Scientist: How does an antibody grip a site where exposed aromatic rings and prolines lie beside charged arginines? It has to cover the greasy surfaces while giving polar groups a partner. The target is a DUF4237 domain-containing protein from Nakamurella antarctica.

Its sequence: MFMFRKTKTSSSQFDRLGEDTGRFFYPKGEQLRMRSLPPDAASRPYRTYESTDAPLPEGYSLAQSVIAPWFAQPGGGTQFMVIGPEGYEAQILDLIDAGYLRHV

The starting antibody Fv: VH: EVQLVESGGGLVQPGGSLRLSCAASGFKLFPYFDHWVRQAPGKGLEWVAGILADEGWLYYADSVKGRFTISADTSKNTAYLQMNSLRAEDTAVYYCARQNFLVNSGLEYWGQGTLVTVSS VL: DIQMTQSPSSLSASVGDRVTITCRASQDILKSLAWYQQKPGKAPKLLISWASSLQSGVPSRFSGSGSGTDFTLTISSLQPEDFATYYCQQSYSESLTFGQGTKVEIK

Structure prediction before any mutation:
């Protein structure tokens, strides 16, 4: 099954536990147990984002998927993953730099 | 044709150090957990360490914590295992393996293994 | 750590036999269980993910079942090339653990 697509979700606000250099972000307020995050996630910086009307940067897309169980957590939540051009490591920071996402 | 190739094994005295490498080729950029799994002669499989470089998540078996360090260079599609303070019980074939993080598959891809012998 | 206990440790069987290997987890791991085959001198080969999902290229005589704490690998009609050691492995927690292995010998 394709887990890759440009998202059109109704959510316009997102969050994560971690720096902007990561690839994964979540609908704001999604239960932590549904995210299958590692035990030390709560000690990481809490970041919140808002989507804008700006387009994704050229060659970028988002994948949306249902979170698998990991780290003794059930998963089942929604995650978004930044996908960059072939051969390029993609980060949330790239979406912020392009204006697609902004901190809130 | 995807491939994982370990290197860096050899003979070392107790207390010594070795650095293992796991070069991945034919893989697209994707969130894989990179793992090291070892097997002592005539024994079963023992997980050693894992890394999800995308997020900086690192995990170690208790038997190696504080002595081994896993790392990755995503620009070279290569994972590393720095092994310090080696002991006789660390003698094993060391495999690297890759796991699809998104679906939490089993370890789909394995290298051929590299032998580490810790002996006086 | 989540402990994985396989049974039996070894078995002998004839070509054509139905072989069953069990794996028990020390806690609920949902379906986050994989099965591997390893032949002497070779790296392990993934047979099954998610307790029951057969990997591409693996013969259909292999099947897996279970969830929670009790899991089973079945070989419906043992073939000579199935002589190997089989391992279960959980990936539910951050520390992966393997069962101790089951050696299958062909009579």
């Amino acid at each position: 099954m394709f887990m890759f697509r440009k998202t059109k979700t109704s959510s316009s606000q997102f969050d994560r536990l971690g720096e902007d250099t990561g690839r994964f972000f979540y609908p704001k307020g999604e239960q932590l147990r549904m995210r299958s995050l590692p035990p030390d996630a709560a000690s990481r910086p809490y970041r919140t984002y808002e989507s804008t009307d700006a387009p994704l940067p050229e060659g970028y897309s988002l994948a949306q998927s249902v979170i698998a169980p990991w780290f003794a957590q059930p998963g089942g939540g929604t995650q978004f993953m930044v996908i960059g051009p072939e051969g390029y490591e993609a980060q949330i920071l790239d979406l912020i730099d392009a204006g697609y996402l902004r901190h809130v | 044709e995807v491939q994982l190739v370990e290197s860096g094994g050899g003979l070392v005295q107790p207390g010594g150090s070795l650095r293992l490498s796991c070069a991945a080729s034919g893989f697209k950029l994707f969130p894989y957990f990179d793992h090291w799994v070892r097997q002592a002669p005539g024994k079963g499989l023992e997980w050693v360490a894992g890394i999800l470089a995308d997020e900086g998540w690192l995990y170690y078996a208790d038997s190696v914590k504080g002595r081994f360090t896993i790392s990755a260079d995503t620009s070279k599609n290569t994972a590393y295992l720095q092994m310090n303070s080696l002991r006789a019980e660390d003698t094993a074939v060391y495999y690297c393996a890759r796991q699809n993080f998104l679906v939490n598959s089993g370890l789909e891809y394995w290298g051929q293994g590299t032998l580490v012998t810790v002996s006086s | 750590d989540i402990q994985m206990t396989q049974s039996p440790s070894s078995l002998s069987a004839s070509v054509g036999d139905r072989v069953t290997i069990t794996c028990r987890a020390s806690q609920d791991i949902l379906k986050s269980l994989a099965w591997y085959q390893q032949k002497p001198g070779k790296a392990p080969k993934l047979l099954i993910s998610w307790a029951s999902s057969l990997q591409s290229g693996v013969p259909s005589r292999f099947s897996g079942s279970g969830s929670g704490t009790d899991f089973t690998l079945t070989i419906s009609s043992l073939q000579p090339e199935d002589f190997a050691t089989y391992y279960c492995q959980q990936s539910y927690s951050e520390s992966l653990t393997f069962g101790q292995g089951t050696k299958v010998e062909i009579k």

Colleague: Every structure and outcome here reflects a computed picture of the interface, with no measurement behind it. Numbering runs sequentially along each chain, not by an antibody scheme. I call the antibody's residues heavy or light, and the rest belong to the target.

Scientist: The first mutant is heavy G56P/F101W. The glycine, in CDR-H2, grazes R44. The phenylalanine, in CDR-H3, lies against F24 and W70 and hydrogen-bonds to W70 through its backbone. Does the pair compromise recognition?

Colleague: Yes, predicted recognition suffers, so the start remains our reference, the best design so far. The tryptophan keeps the old contacts and the proline's backbone bonds to R44. Heavy F30 gains M1, but heavy D54 loses its packing against R23 and heavy E55 its bond to the F24 backbone. Proline may distort CDR-H2, though either change could be responsible.

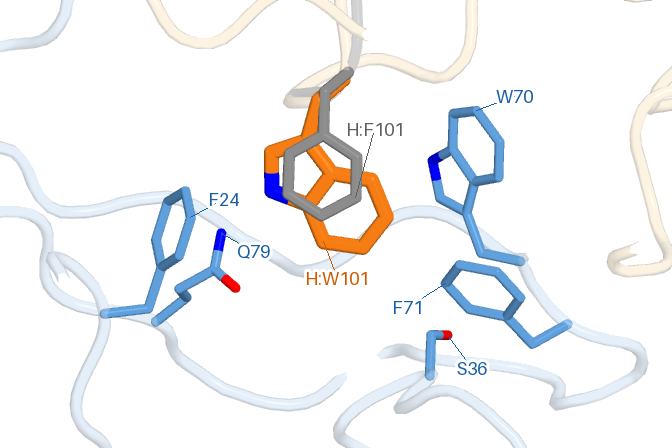
Heavy F101W near target F24, W70 and F71, with the old side chain gray, the new one orange and target residues blue. In every panel, a dashed line is a polar contact in that particular model; a bond that most other predictions lack is treated as absent in the text.

Scientist: Light Y92, in CDR-L3, rests on P69 and A72 and forms backbone-to-backbone hydrogen bonds with F71 and A72. Does binding survive light Y92F intact?

Colleague: Yes, it is predicted to stay about level, and the reference stands. Phenylalanine keeps those contacts and adds Q73, while heavy E55 loses its bond to F24. The hydroxyl seems dispensable.

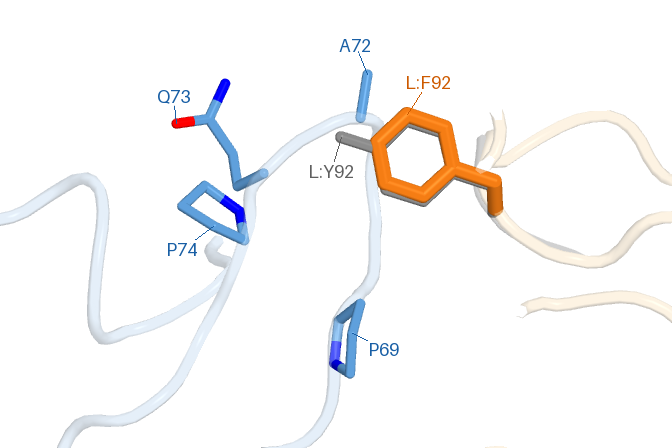
Light Y92F beside target P69, A72 and Q73.

Scientist: Light S32, in CDR-L1, only brushes P69. Is binding preserved in the light S32A mutant?

Colleague: Essentially preserved, by prediction, so the reference keeps serine. Alanine makes no lasting contact, suggesting that the serine contributes little.

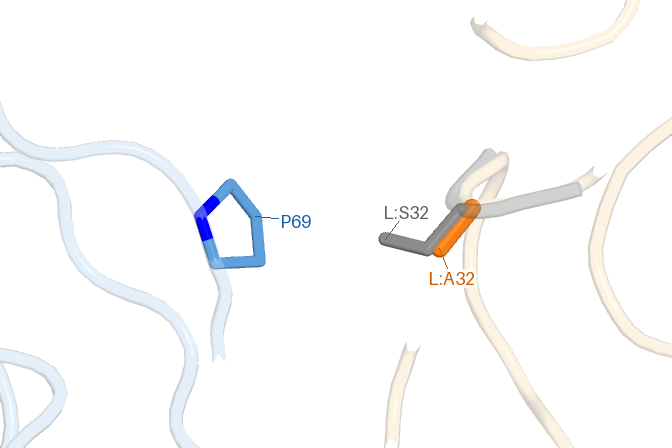
Light S32A beside target P69.

Scientist: Heavy P31, in CDR-H1, sits against F24 and M81. Is heavy P31R a stronger or weaker binder than the reference?

Colleague: It is expected to be weaker. The mutant cannot be placed reliably on the target, so there are no contacts to interpret. A long, charged side chain plausibly suits this hydrophobic patch less than a compact ring does.

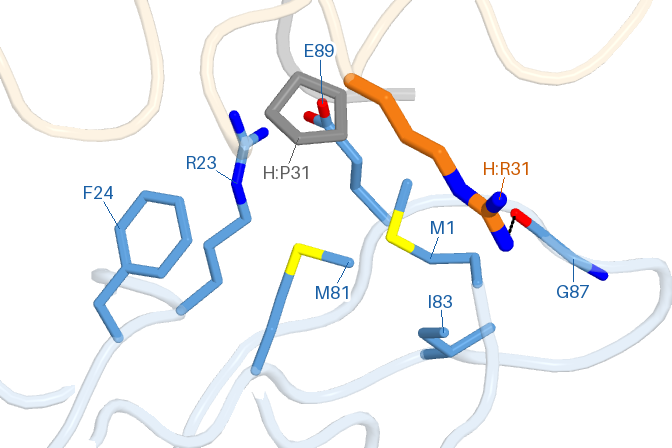
Heavy P31R among target R23, F24 and M81.

Scientist: Heavy N104, in CDR-H3, hydrogen-bonds to the P69 backbone and leans on W70. Is heavy N104F bad news for binding?

Colleague: Yes, predicted binding falls. Phenylalanine touches A68 instead, and although light S91 and light L96 pick up W70, heavy F101 loses both its packing and its bond there. The asparagine's amide probably helps position the loop, and a phenyl ring cannot replace its hydrogen bond.

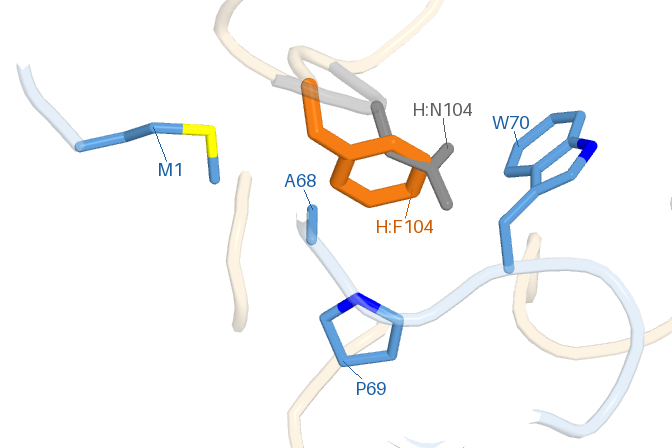
Heavy N104F near target A68, P69 and W70.

Scientist: Next, heavy L102F comes with light Y92M. The CDR-H3 leucine contacts M3, F24 and M81, and the tyrosine covers P69 and A72. Would you keep this mutant or drop it?

Colleague: Drop it; modelled binding suffers. Phenylalanine trades M3 for A63, Q64, S65 and Q79, with backbone bonds to the last two. Methionine keeps the backbone pairing but swaps P69 for Q73, and heavy F101 loses its bond to W70. Those losses may outweigh the wider contact, but I cannot separate the two changes.

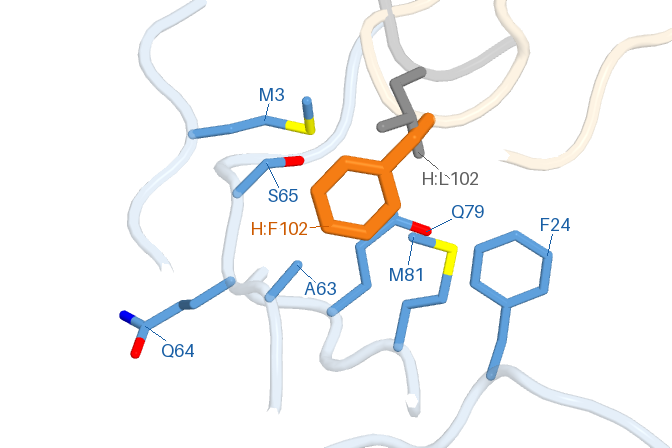
Heavy L102F among target F24, S65, Q79 and M81.

Scientist: Back to heavy F101, lying against F24 and W70. Does heavy F101Y compromise recognition?

Colleague: No, predicted recognition improves, and this becomes the reference. Tyrosine keeps the same packing and backbone bond, so the contacts don't explain the gain. Its hydroxyl may suit the polar edge of the patch, near Q79.

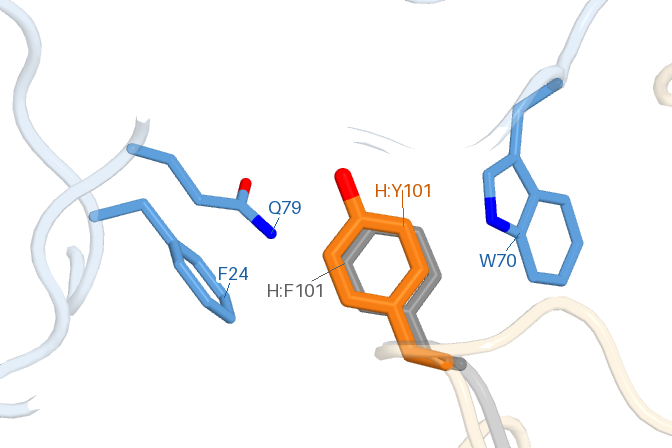
Heavy F101Y with target F24, W70 and Q79.

Scientist: Light S32 still just grazes P69. Does binding survive light S32D intact?

Colleague: No, it weakens sharply in the prediction, and no trustworthy arrangement of the complex emerges. Since alanine is tolerated, I suspect the charge: a carboxylate beside P69 and W70 would shed water with no positive partner to compensate.

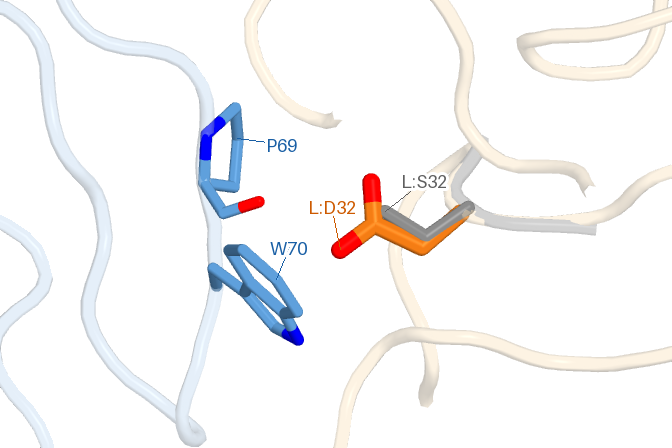
Light S32D near target P69 and W70.

Scientist: Light S93, in CDR-L3, has only glancing contact with F71 and A72. Is binding preserved with light S93T?

Colleague: Yes, computed binding is much the same, and serine stays. Threonine touches the same pair just as lightly, so its extra methyl apparently finds little to do.

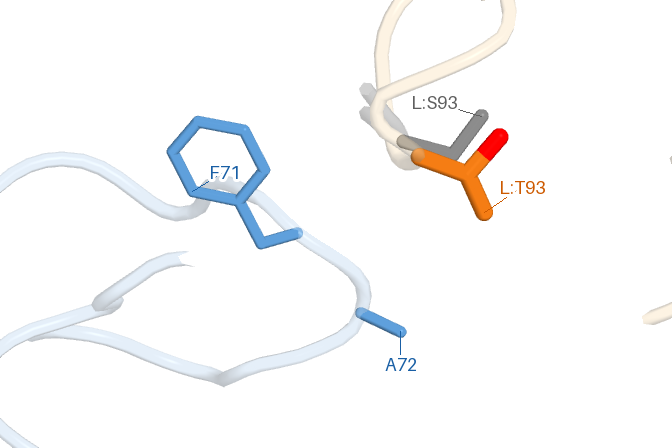
Light S93T beside target F71 and A72.

Scientist: Light Y92F returns, now on top of heavy F101Y. Here light Y92 rests on A72 and pairs with the backbone of F71 and A72. Is the mutant stronger or weaker than the reference?

Colleague: Stronger, as modelled, and it is carried forward. The local contacts are unchanged, and the only addition is heavy L29 against Y88, which hardly explains the result. A change that is neutral in one background can apparently help in another.

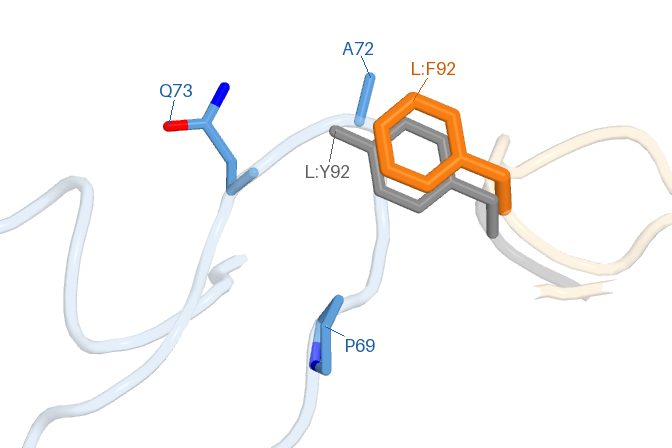
Light Y92F with target P69, A72 and Q73.

Scientist: Now heavy L29S together with light S32V. The leucine, in CDR-H1, lies on G87 and Y88, while light S32 has no consistent contact in this reference. Is the combination bad news?

Colleague: No, it is good news for predicted binding and gives us a new reference. Heavy S29 hydrogen-bonds to R23, light V32 settles against P69, and light F92 reaches Q73, although heavy Y101 loses a bond to Q79 present in the previous reference. A hydroxyl for arginine and a small hydrophobe for proline both make chemical sense, but neither is tested alone.

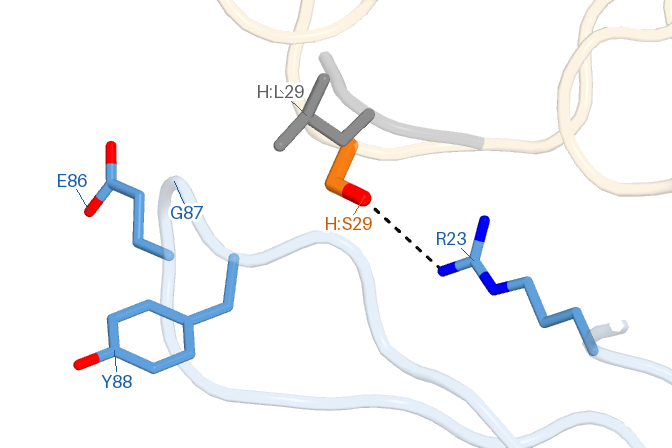
Heavy L29S near target R23, G87 and Y88.

Scientist: Heavy K28, also in CDR-H1, has no regular partner on the target. Would you keep heavy K28R or drop it?

Colleague: Either way; expected binding hardly shifts, so lysine stays. Arginine merely skims E86, probably too loosely to matter. Meanwhile E89 loses its hydrogen bond with heavy T74 and lies close to the similarly charged heavy D54, without an evident net cost.

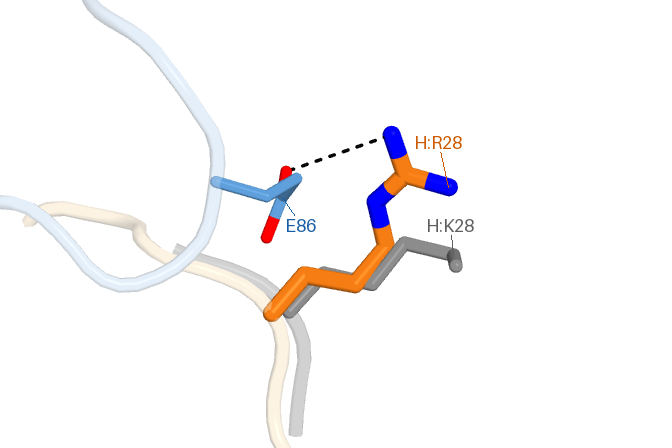
Heavy K28R beside target E86.

Scientist: Heavy F33, in CDR-H1, contacts W70 and F71, and heavy W57, in CDR-H2, spans L37, P38 and F71. Does heavy F33W/W57M compromise recognition?

Colleague: Yes, according to the prediction. The new tryptophan keeps both partners, but methionine misses L37. Heavy Y59 comes off P38, heavy E55 loses its bond to F24, and heavy D54 loses packing with R23 and sits near E89. The broad ring at heavy 57 may brace CDR-H2, though added bulk at heavy 33 could also disturb it.

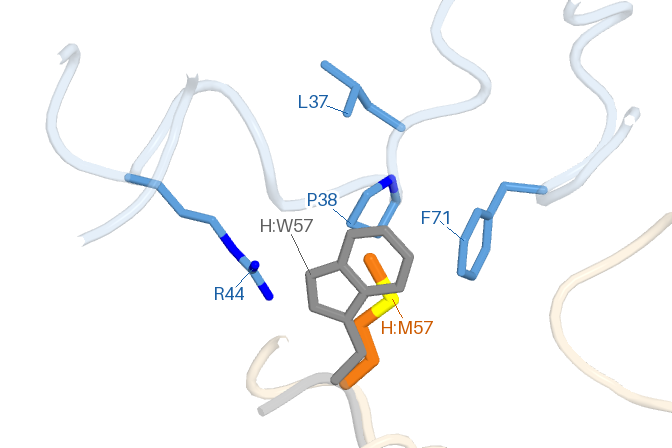
Heavy W57M among target L37, P38 and F71.

Scientist: Heavy Y101 lies against F24 and W70, with its backbone bonded to W70. Does binding survive heavy Y101A intact?

Colleague: No, modelled binding weakens. Alanine scarcely reaches W70, and the backbone bond disappears. Light V32 also loses P69 and light F92 loses Q73, suggesting that the ring helps seat both chains.

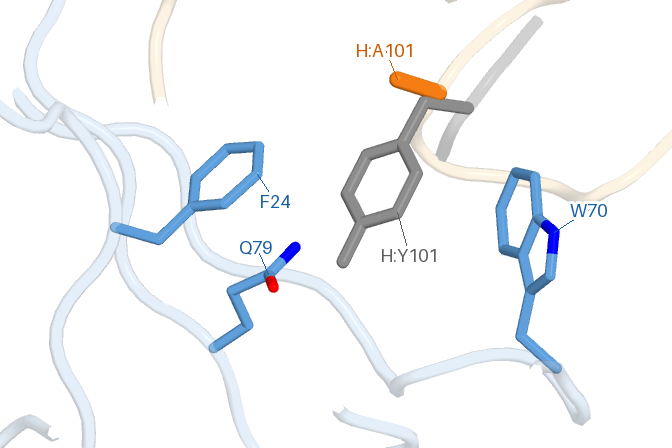
Heavy Y101A with target F24, W70 and Q79.

Scientist: Light F92 now touches P69, A72 and Q73, alongside its backbone pairing. Is binding preserved on reverting with light F92Y?

Colleague: Yes, essentially preserved in the prediction, and phenylalanine stays. Tyrosine keeps everything and adds a hydrogen bond to the A72 backbone, to no clear benefit. Across these backgrounds, either ring seems to serve.

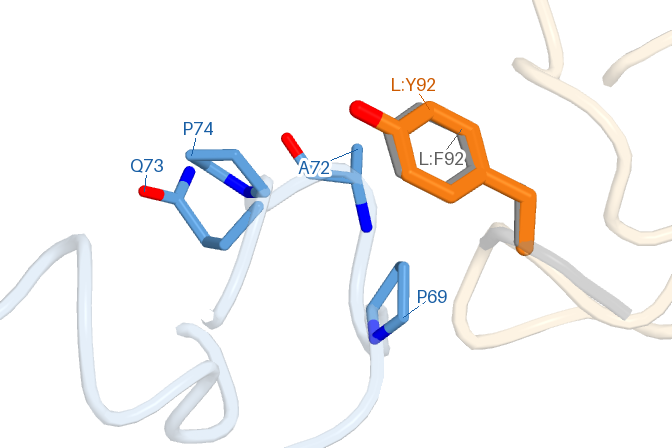
Light F92Y beside target P69, A72 and Q73.

Scientist: Heavy N104 still bonds to the P69 backbone and touches W70. Is heavy N104T stronger or weaker than the reference?

Colleague: Far weaker, by prediction. Threonine holds no stable contact, heavy Y101 loses its bond to W70, and heavy T74 parts from E89. New contacts from heavy F30 to M81 and light W50 to A68 don't compensate. With phenylalanine also worse, I infer that this position needs asparagine's particular reach and geometry, beyond polarity alone.

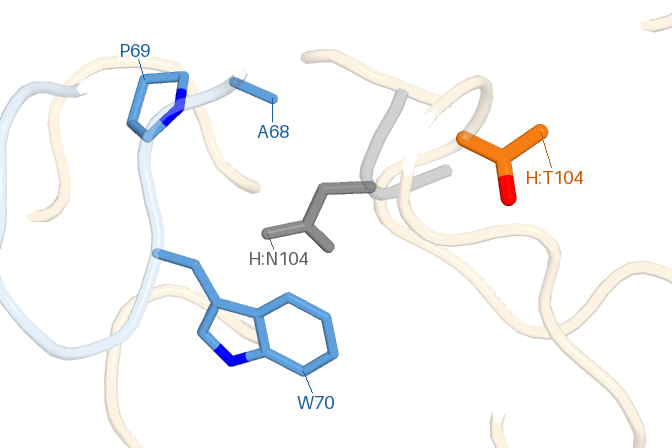
Heavy N104T near target A68, P69 and W70.

Scientist: Heavy Q99, in CDR-H3, also rests against W70. Is heavy Q99L bad news for binding?

Colleague: Yes, computed binding drops. Leucine still meets W70, and heavy V103 gains F2, so the contacts leave the loss unexplained. Perhaps the glutamine's amide supports the loop's shape.

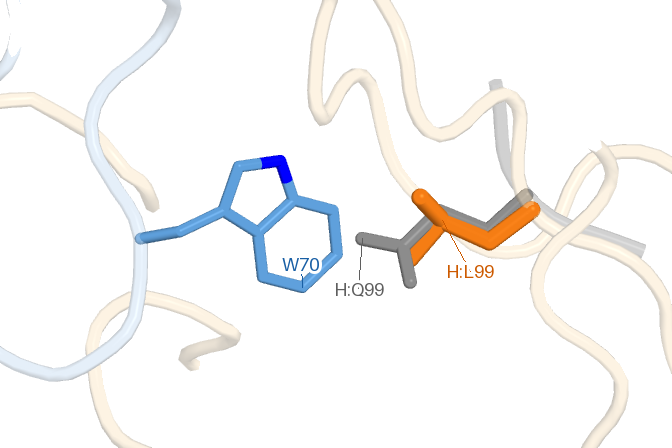
Heavy Q99L beside target W70.

Scientist: Which design comes out best overall?

Colleague: The one carrying heavy L29S/F101Y and light S32V/Y92F. It is predicted to bind far better than the start, with a confidently modelled interface.

Its sequence: VH: EVQLVESGGGLVQPGGSLRLSCAASGFKSFPYFDHWVRQAPGKGLEWVAGILADEGWLYYADSVKGRFTISADTSKNTAYLQMNSLRAEDTAVYYCARQNYLVNSGLEYWGQGTLVTVSS VL: DIQMTQSPSSLSASVGDRVTITCRASQDILKVLAWYQQKPGKAPKLLISWASSLQSGVPSRFSGSGSGTDFTLTISSLQPEDFATYYCQQSFSESLTFGQGTKVEIK

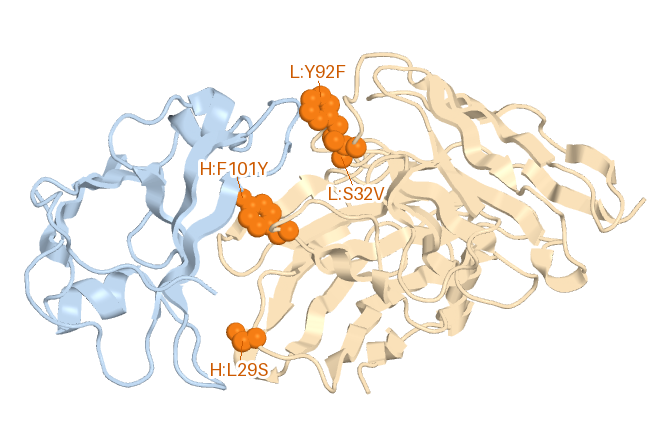
The final complex, with the target pale blue, the binder pale orange and side chains that differ from the start as orange spheres.

Scientist: So what does this target want from a binder?

Colleague: The predictions favor enclosing the target loop from P69 to A72 and covering the patch at F24 and M81. That means an aromatic at heavy 101, preferably tyrosine, with asparagine at heavy 104, glutamine at heavy 99 and proline at heavy 31. Light 92 suits phenylalanine or tyrosine, with phenylalanine ahead in one background. Serine at heavy 29 and valine at light 32 are favored as a pair.

Around them, heavy F33, W57 and Y59 surround target F71, and heavy L102 covers the patch. Heavy D54 and heavy E55 form salt bridges with R23 and R16, respectively. These roles rest on modelled contacts, since none of those residues is changed alone.

The predictions disfavor arginine at heavy 31, aspartate at light 32, removing the ring at heavy 101, and the replacements tried for the two CDR-H3 amides. They also warn against chasing extra contacts at the expense of existing hydrogen bonds: every mutant seen to lose the backbone bond from heavy 101 to W70 fares worse, whatever it gains elsewhere.